# Antibody Fv variants against a Micrococcaceae helix-turn-helix protein

Target sequence: MRRMSNVQTTSIASYQGLPLSARQTAVRRAITKLGAACNQQIADHLGVPVNQVTGRVFELREAGAVIESHKGLWKPTGRTVIYWKIAPAPVATASPAGPA

Starting Fv: VH: EVQLVQSGAEVKKPGSSVKVSCKASGGSFSNYSISWVRQAPGQGLEWMGAIVPITDKTNYAQKFQGRVTITADESTSTAYMELSSLRSEDTAVYYCARESPRLKGGDYWGQGTLVTVSS VL: NFMLTQPHSVSESPGKTVTISCTRSSGSIPSMLVQWYQQRPGSAPTTVIYEGNRRPSGVPDRFSGSIDSSSNSASLTISGLKTEDEADYYCQSLDEDIIEDIFGGGTKLTVL

Predicted starting complex, target first:
Amino acid sequence: MRRMSNVQTTSIASYQGLPLSARQTAVRRAITKLGAACNQQIADHLGVPVNQVTGRVFELREAGAVIESHKGLWKPTGRTVIYWKIAPAPVATASPAGPA
Amino acid sequence: EVQLVQSGAEVKKPGSSVKVSCKASGGSFSNYSISWVRQAPGQGLEWMGAIVPITDKTNYAQKFQGRVTITADESTSTAYMELSSLRSEDTAVYYCARESPRLKGGDYWGQGTLVTVSS
Amino acid sequence: NFMLTQPHSVSESPGKTVTISCTRSSGSIPSMLVQWYQQRPGSAPTTVIYEGNRRPSGVPDRFSGSIDSSSNSASLTISGLKTEDEADYYCQSLDEDIIEDIFGGGTKLTVL
């Protein structure tokens, strides 16, 4: 089976036609308030299991709202994990690049 | 149940500094944004800044940048707000607040600390 | 950064409905980042609405929140007004560009 590049198609459809869900918004706000945050940190902050966060982070990444900040230690577990941050304001979409 | 208990009222002279404490009990402290909000007599709420204790990440309102320092001590579950170069217009009630988890809703607020700046 | 503008005061009779507006000066008001606080004299604020339209546990369902994107505003609606609802009400939203919590100027609700 060919791996479909659904990431761009899903992101475009989600961004253009669908608002963020309440759970997506809660995760995005958590990342904003915490600064860079890993999935377990977000889950602990929101009081939910981490498996409810991983999907929301994936969706936010597909929508271009969240990007990888760095990899680092998560103190409570001692594991190296990915930390997420809010994507910078879209300079390219605010600049004169124009439609392609 | 999370409770935030603040230090007692203070009377200060202009030009001095004040440091208000906010001790959390009954729940997690380190992985939350702890905000400081003040309210001058008869006035509205004014956000001053916040800290995330587990990372020591701070953000300050531009109005207070350079005069406010917010710190936290994870071992005592206590946040501090220090305001320097006090003026009479800094007379206010100072609150700390911790955002509640989304599933429970709402915020937890301390009882407030009255700081009076008078000559 | 932006400002949140509220009416200075509103009043209404017990049993009636009141709506308090909160208008954002620039940029679109984000429906999921708007909170409403109630403050009685001498007390700390308490949350009555979070995420635009959700109620914390213990807040009566006669409190409701909404967003109107066409007027770039949030609204707090209190139905079946009671004298205990007499308080100051503040809207709040996060300015995500500068990471500041922005409060509206507050609205004094009088129940006559």

The target is a helix-turn-helix DNA binding domain protein from Micrococcaceae. The starting Fv's light chain meets a basic helical stretch at target R28, R29, T32 and K33, while its heavy chain covers target L34, Q41 and H45, also helical, and reaches W74 on a strand and K75 in a loop.

All structures and binding effects here are computed, not measured. Binder residues are labelled heavy or light and numbered sequentially along each chain. Each round makes one replacement in the working design, the best so far.

## Round 1: light 96

The replacement is E to W at position 96 of the light chain, where glutamate forms a salt bridge with target R28. Predicted affinity is far lower than for the starting design. The variant cannot be placed reliably; the lost charge pairing, the added bulk or both may be responsible.

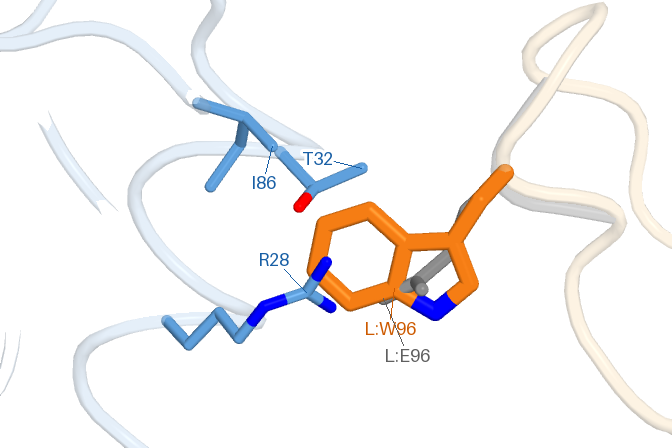
Light E to W at position 96, overlaid on the earlier pose, with the old side chain gray, the new one orange and target R28, T32 and I86 blue. In every panel, a dashed line is a polar contact in that particular model; the text goes by what most predictions agree on, which may be fewer bonds.

## Round 2: light 94

The light chain takes L to F at position 94, where leucine rests against target T32. This form is predicted to grip much less tightly. No dependable pose emerges, and the ring may be too large for the space.

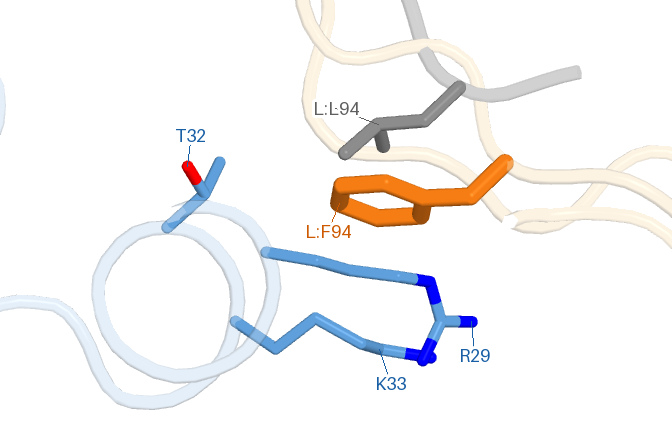
Light L to F at position 94, with target R29, T32 and K33.

## Round 3: heavy 33

S to E at position 33 of the heavy chain replaces a serine that grazes target K33. The computed verdict is a large loss. The new contacts are uncertain, but the spot may suit a long, charged side chain poorly despite the nearby lysine.

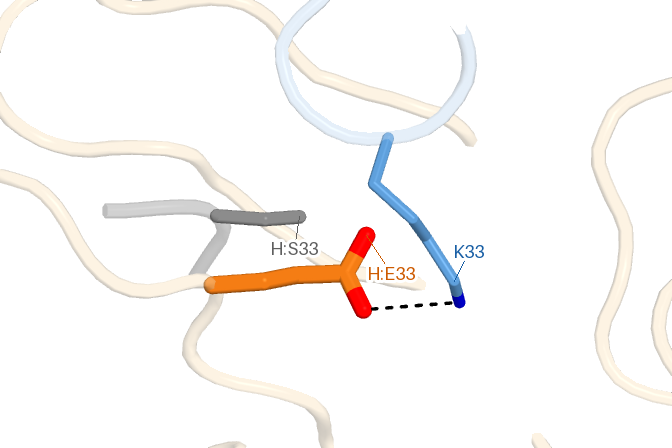
Heavy S to E at position 33, with target K33.

## Round 4: heavy 102

R to N at position 102 of the heavy chain removes an arginine that brushes target L46. The variant is expected to keep about the same affinity, and the working design stays. Asparagine only skims target L46, G47 and V48, suggesting that neither side chain contributes much.

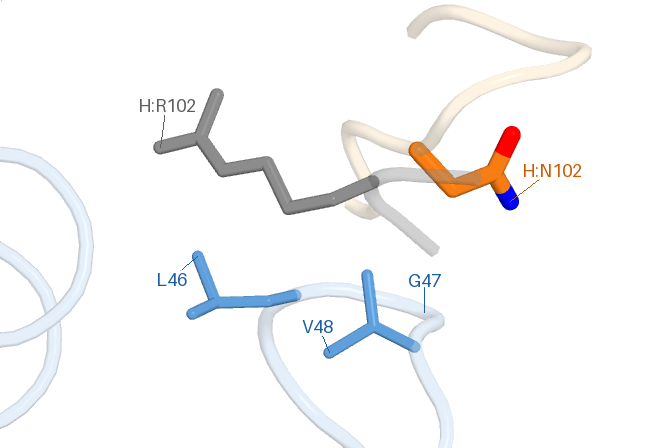
Heavy R to N at position 102, the old binder overlaid on the new pose, with target L46, G47 and V48.

## Round 5: light 98

I to D at position 98 of the light chain alters a residue with no lasting target contact. Modelled binding trails the working design badly. The pose is unresolved, and contacts do not explain the loss; isoleucine might support the shape of its loop.

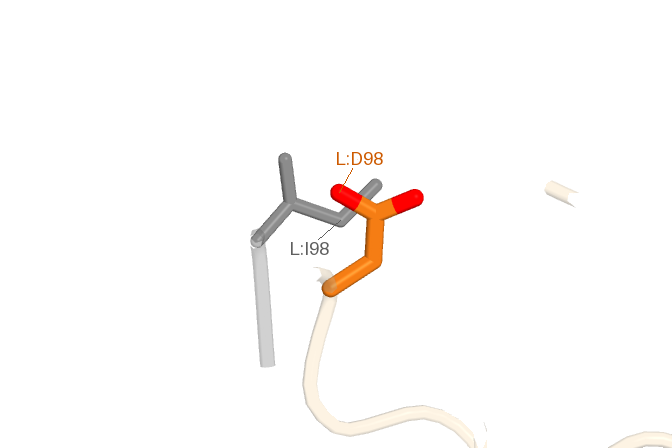
Light I to D at position 98, with no target residue close enough to draw.

## Round 6: light 94

L to N at position 94 of the light chain swaps the leucine against target T32 for a polar residue of similar size. Predicted affinity falls sharply. There is no trustworthy pose, but the result suggests that hydrophobic character matters here as well as size.

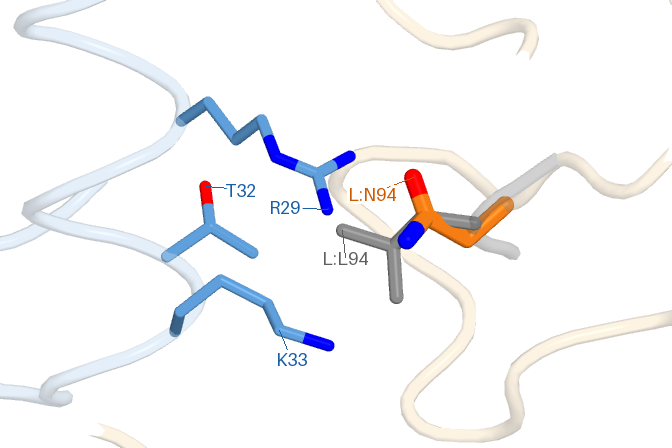
Light L to N at position 94, overlaid on the earlier pose, with target R29, T32 and K33.

## Round 7: heavy 33

The heavy chain takes S to P at position 33, where serine lightly touches target K33. Predicted affinity is higher, and this becomes the working design.

Proline packs against target L34 and H45, and the pose shifts. Heavy Y32 gains a hydrogen bond to the backbone of target D44, heavy R102 and target L46 form one between their backbones, and light L94 reaches target K33. A compact nonpolar ring probably suits this patch better than serine or glutamate, and may also stiffen the loop.

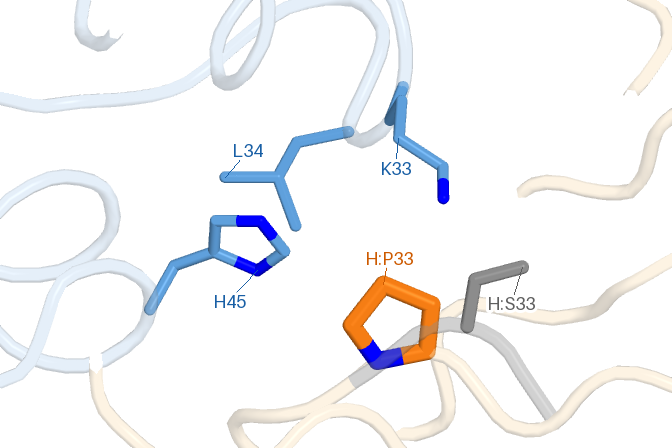
Heavy S to P at position 33, with target K33, L34 and H45.

## Round 8: light 51

E to R at position 51 of the light chain reverses the charge of a residue without consistent target contact. The modelled grip is far weaker. No reliable pose explains this, though repulsion from the target's basic surface is plausible.

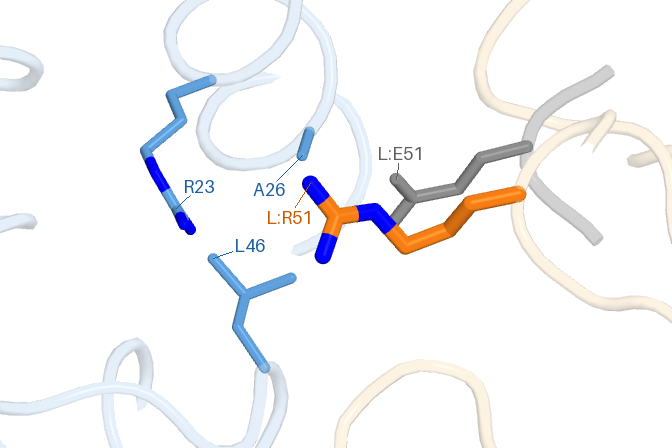
Light E to R at position 51, with target R23, A26 and L46.

## Round 9: light 96

E to D at position 96 of the light chain shortens the acid that pairs with target R28 and now lies against T32. The computed verdict is neutral, so glutamate stays.

Aspartate keeps the salt bridge, although the pose shifts and heavy Y32, E99 and R102 lose hydrogen bonds to target D44, H45 and L46 respectively. Set beside the tryptophan result, this suggests that charge matters more than exact reach.

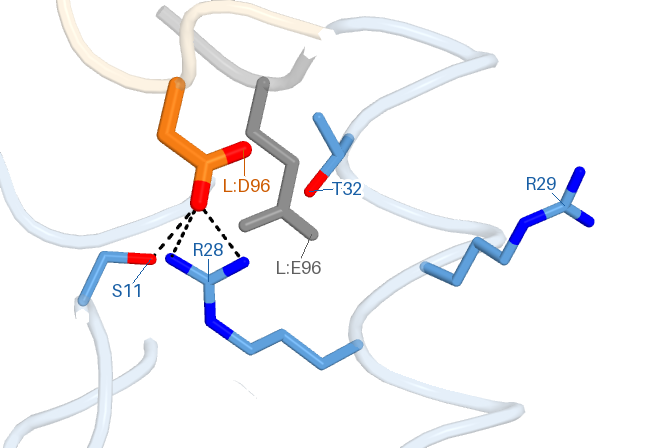
Light E to D at position 96, with target S11, R28, R29 and T32.

## Round 10: heavy 99

The replacement is E to T at position 99 of the heavy chain. Glutamate forms salt bridges with target R29 and K33, packs against K33 and H45, and hydrogen-bonds to H45. The variant is expected to lose much affinity. Its placement is uncertain, but short, neutral threonine cannot supply those salt bridges, a likely cause.

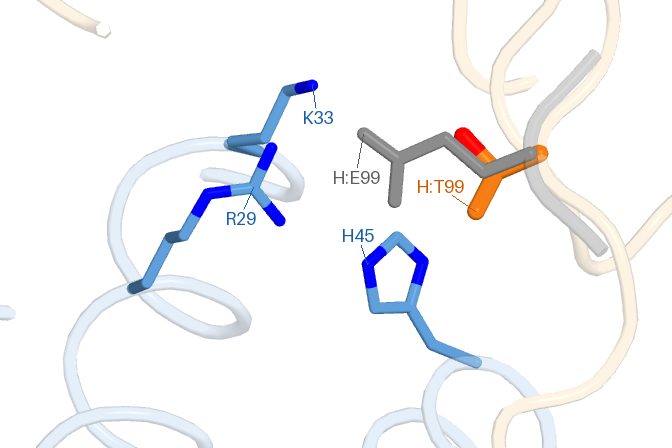
Heavy E to T at position 99, overlaid on the earlier pose, with target R29, K33 and H45.

## Round 11: light 101

D to G at position 101 of the light chain replaces an aspartate paired with target K33. Predicted binding lags far behind the working design. No clear pose forms; the missing salt bridge and a more flexible loop could both contribute.

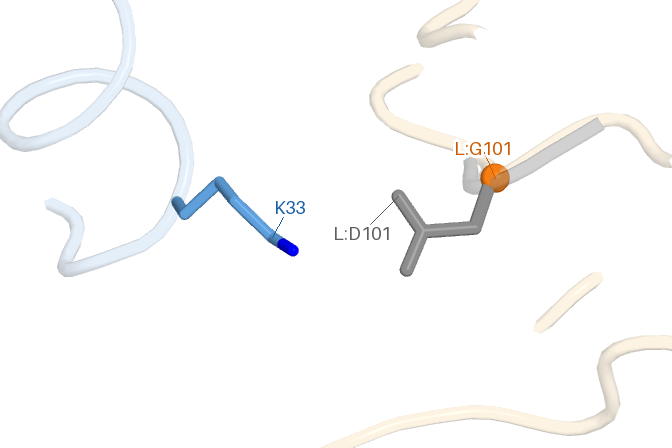
Light D to G at position 101, overlaid on the earlier pose, with target K33.

## Round 12: light 94

The light chain takes L to D at position 94, where leucine now contacts both target T32 and K33. Computed affinity drops steeply, leaving no credible pose. With phenylalanine and asparagine also disfavored, the position seems to need leucine's shape and nonpolar surface, even beside a lysine.

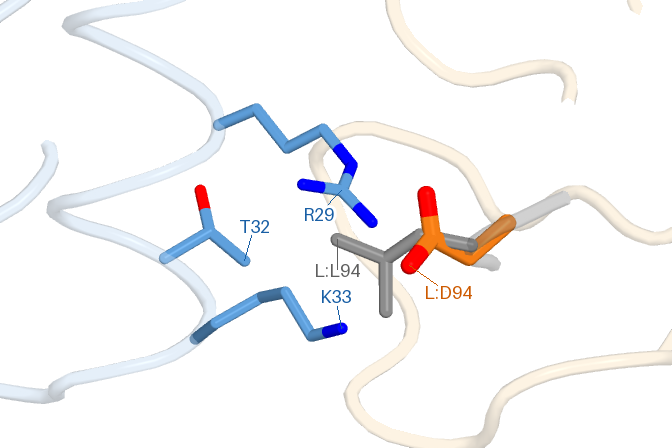
Light L to D at position 94, overlaid on the earlier pose, with target R29, T32 and K33.

## Round 13: heavy 54

The replacement is I to Q at position 54 of the heavy chain. Isoleucine sits against target W74, K75 and P76, with a backbone hydrogen bond to K75. Predicted affinity is similar, and isoleucine stays.

Glutamine trades those contacts for a hydrogen bond to target Q41, while light L94 loses its packing with target K33. The new polar contact may offset the losses.

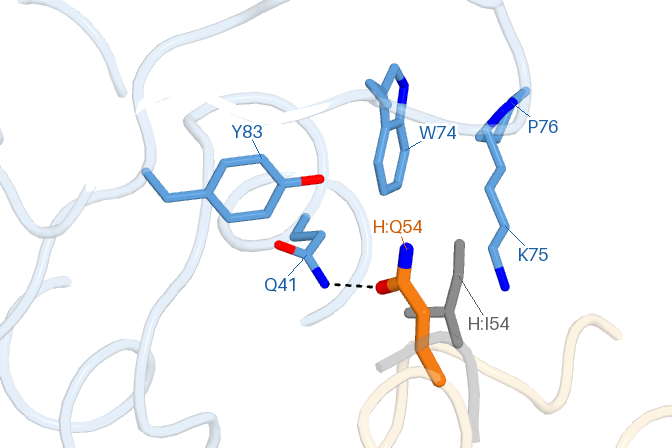
Heavy I to Q at position 54, with target Q41, W74, K75, P76 and Y83.

## Round 14: heavy 31

N to D at position 31 of the heavy chain changes an amide that hydrogen-bonds to target D44. This form is predicted to hold the target far more loosely. Its pose is uncertain, but exchanging a hydrogen-bond donor for an acid probably repels target D44.

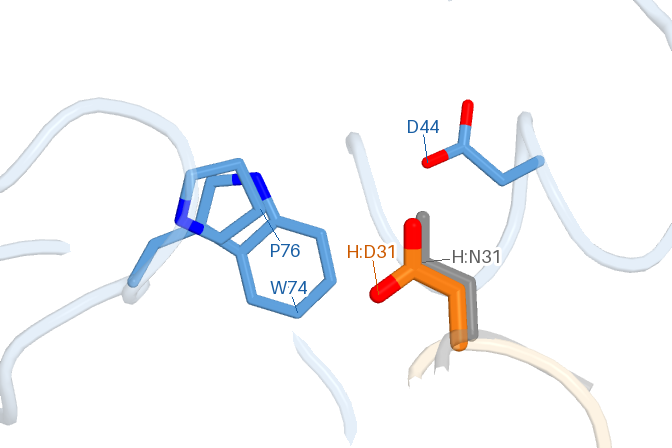
Heavy N to D at position 31, overlaid on the earlier pose, with target D44, W74 and P76.

## Round 15: heavy 32

The heavy chain takes Y to H at position 32. Tyrosine lies against target D44 and H45 and hydrogen-bonds to the D44 backbone. The computed verdict is a large gain, and histidine joins heavy P33 in the working design.

Histidine packs only against target H45. Heavy N31 gains packing with target Q41, and heavy R102 approaches the like-charged target R23. Contacts from heavy I54 to target P76 and heavy E74 to target K75 disappear, as does the hydrogen bond from heavy E99 to target H45. These changes do not readily explain the gain; the smaller ring may simply fit better.

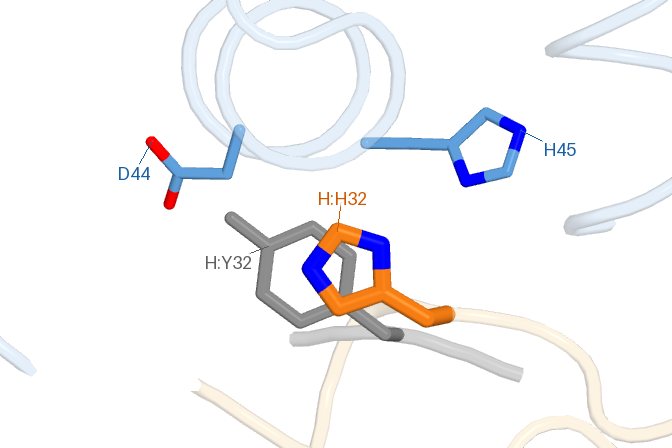
Heavy Y to H at position 32, with target D44 and H45.

## Round 16: light 33

L to F at position 33 of the light chain enlarges a side chain touching target T25, A26 and R29. The variant is expected to gain affinity and is carried forward.

In a shifted pose, phenylalanine lies against target R29, T32 and K33. Light M32 meets target R28, and heavy I54 and E74 regain target P76 and K75 respectively. Heavy N31 loses its packing with target Q41 and hydrogen bond to D44, and heavy P33 leaves target H45. The broad ring probably helps by covering the hydrocarbon stems of the basic side chains.

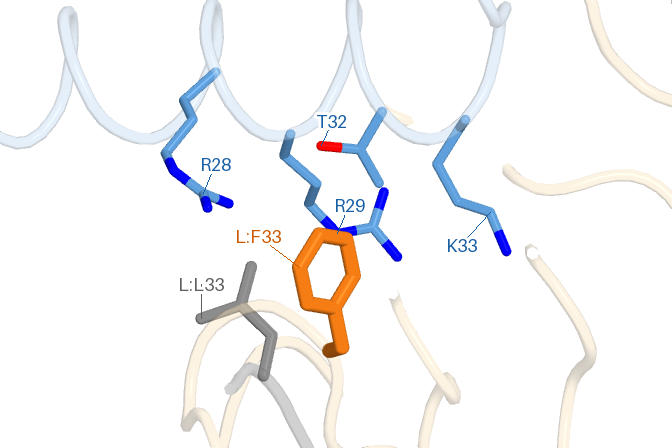
Light L to F at position 33, the old binder overlaid on the new pose, with target R28, R29, T32 and K33.

## Round 17: heavy 31

The replacement is N to L at position 31 of the heavy chain. Asparagine now rests against target D44 and makes a backbone hydrogen bond to target H45. Modelled binding resembles that of the working design, which is retained. Leucine keeps both contacts, suggesting that the amide is dispensable here and that aspartate's earlier problem is its charge.

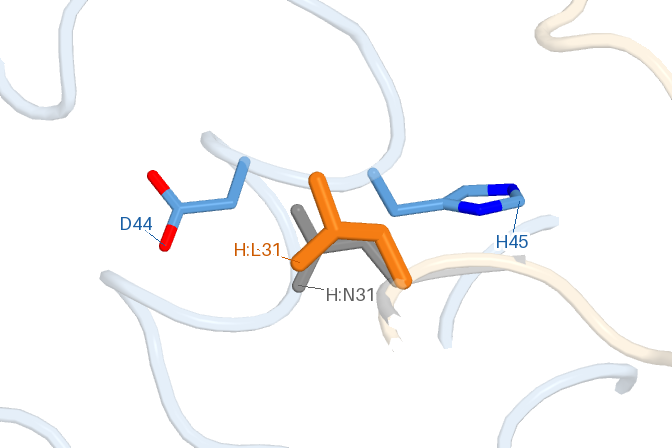
Heavy N to L at position 31, with target D44 and H45.

## The resulting design

The best design comes from round 16 and is predicted to bind far better than the start. It carries heavy Y to H at position 32, heavy S to P at position 33 and light L to F at position 33.

Final Fv: VH: EVQLVQSGAEVKKPGSSVKVSCKASGGSFSNHPISWVRQAPGQGLEWMGAIVPITDKTNYAQKFQGRVTITADESTSTAYMELSSLRSEDTAVYYCARESPRLKGGDYWGQGTLVTVSS VL: NFMLTQPHSVSESPGKTVTISCTRSSGSIPSMFVQWYQQRPGSAPTTVIYEGNRRPSGVPDRFSGSIDSSSNSASLTISGLKTEDEADYYCQSLDEDIIEDIFGGGTKLTVL

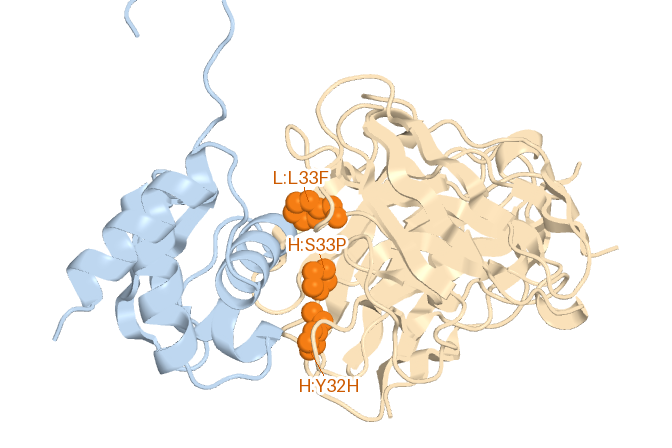
The final complex, with the target pale blue, the binder pale orange and side chains differing from the start as orange spheres.

## What the target wants

The predictions favor acids facing the basic helix: light E96 (or aspartate) at target R28, heavy E99 at target R29 and K33, and light D101 at target K33. Alongside them, they favor fitted nonpolar packing, with an aromatic ring at light 33, leucine at light 94, and proline at heavy 33, which joins heavy V52 against target L34. Histidine is preferred to tyrosine at heavy 32, beside target H45.

Heavy 31, 54 and 102 each tolerate an uncharged alternative. The predictions disfavor removing the paired acids, arginine at light 51, and aromatic or polar residues at light 94. Negative charge also needs the right place: the acids tried at heavy 31, heavy 33, light 94 and light 98 all bring large predicted losses.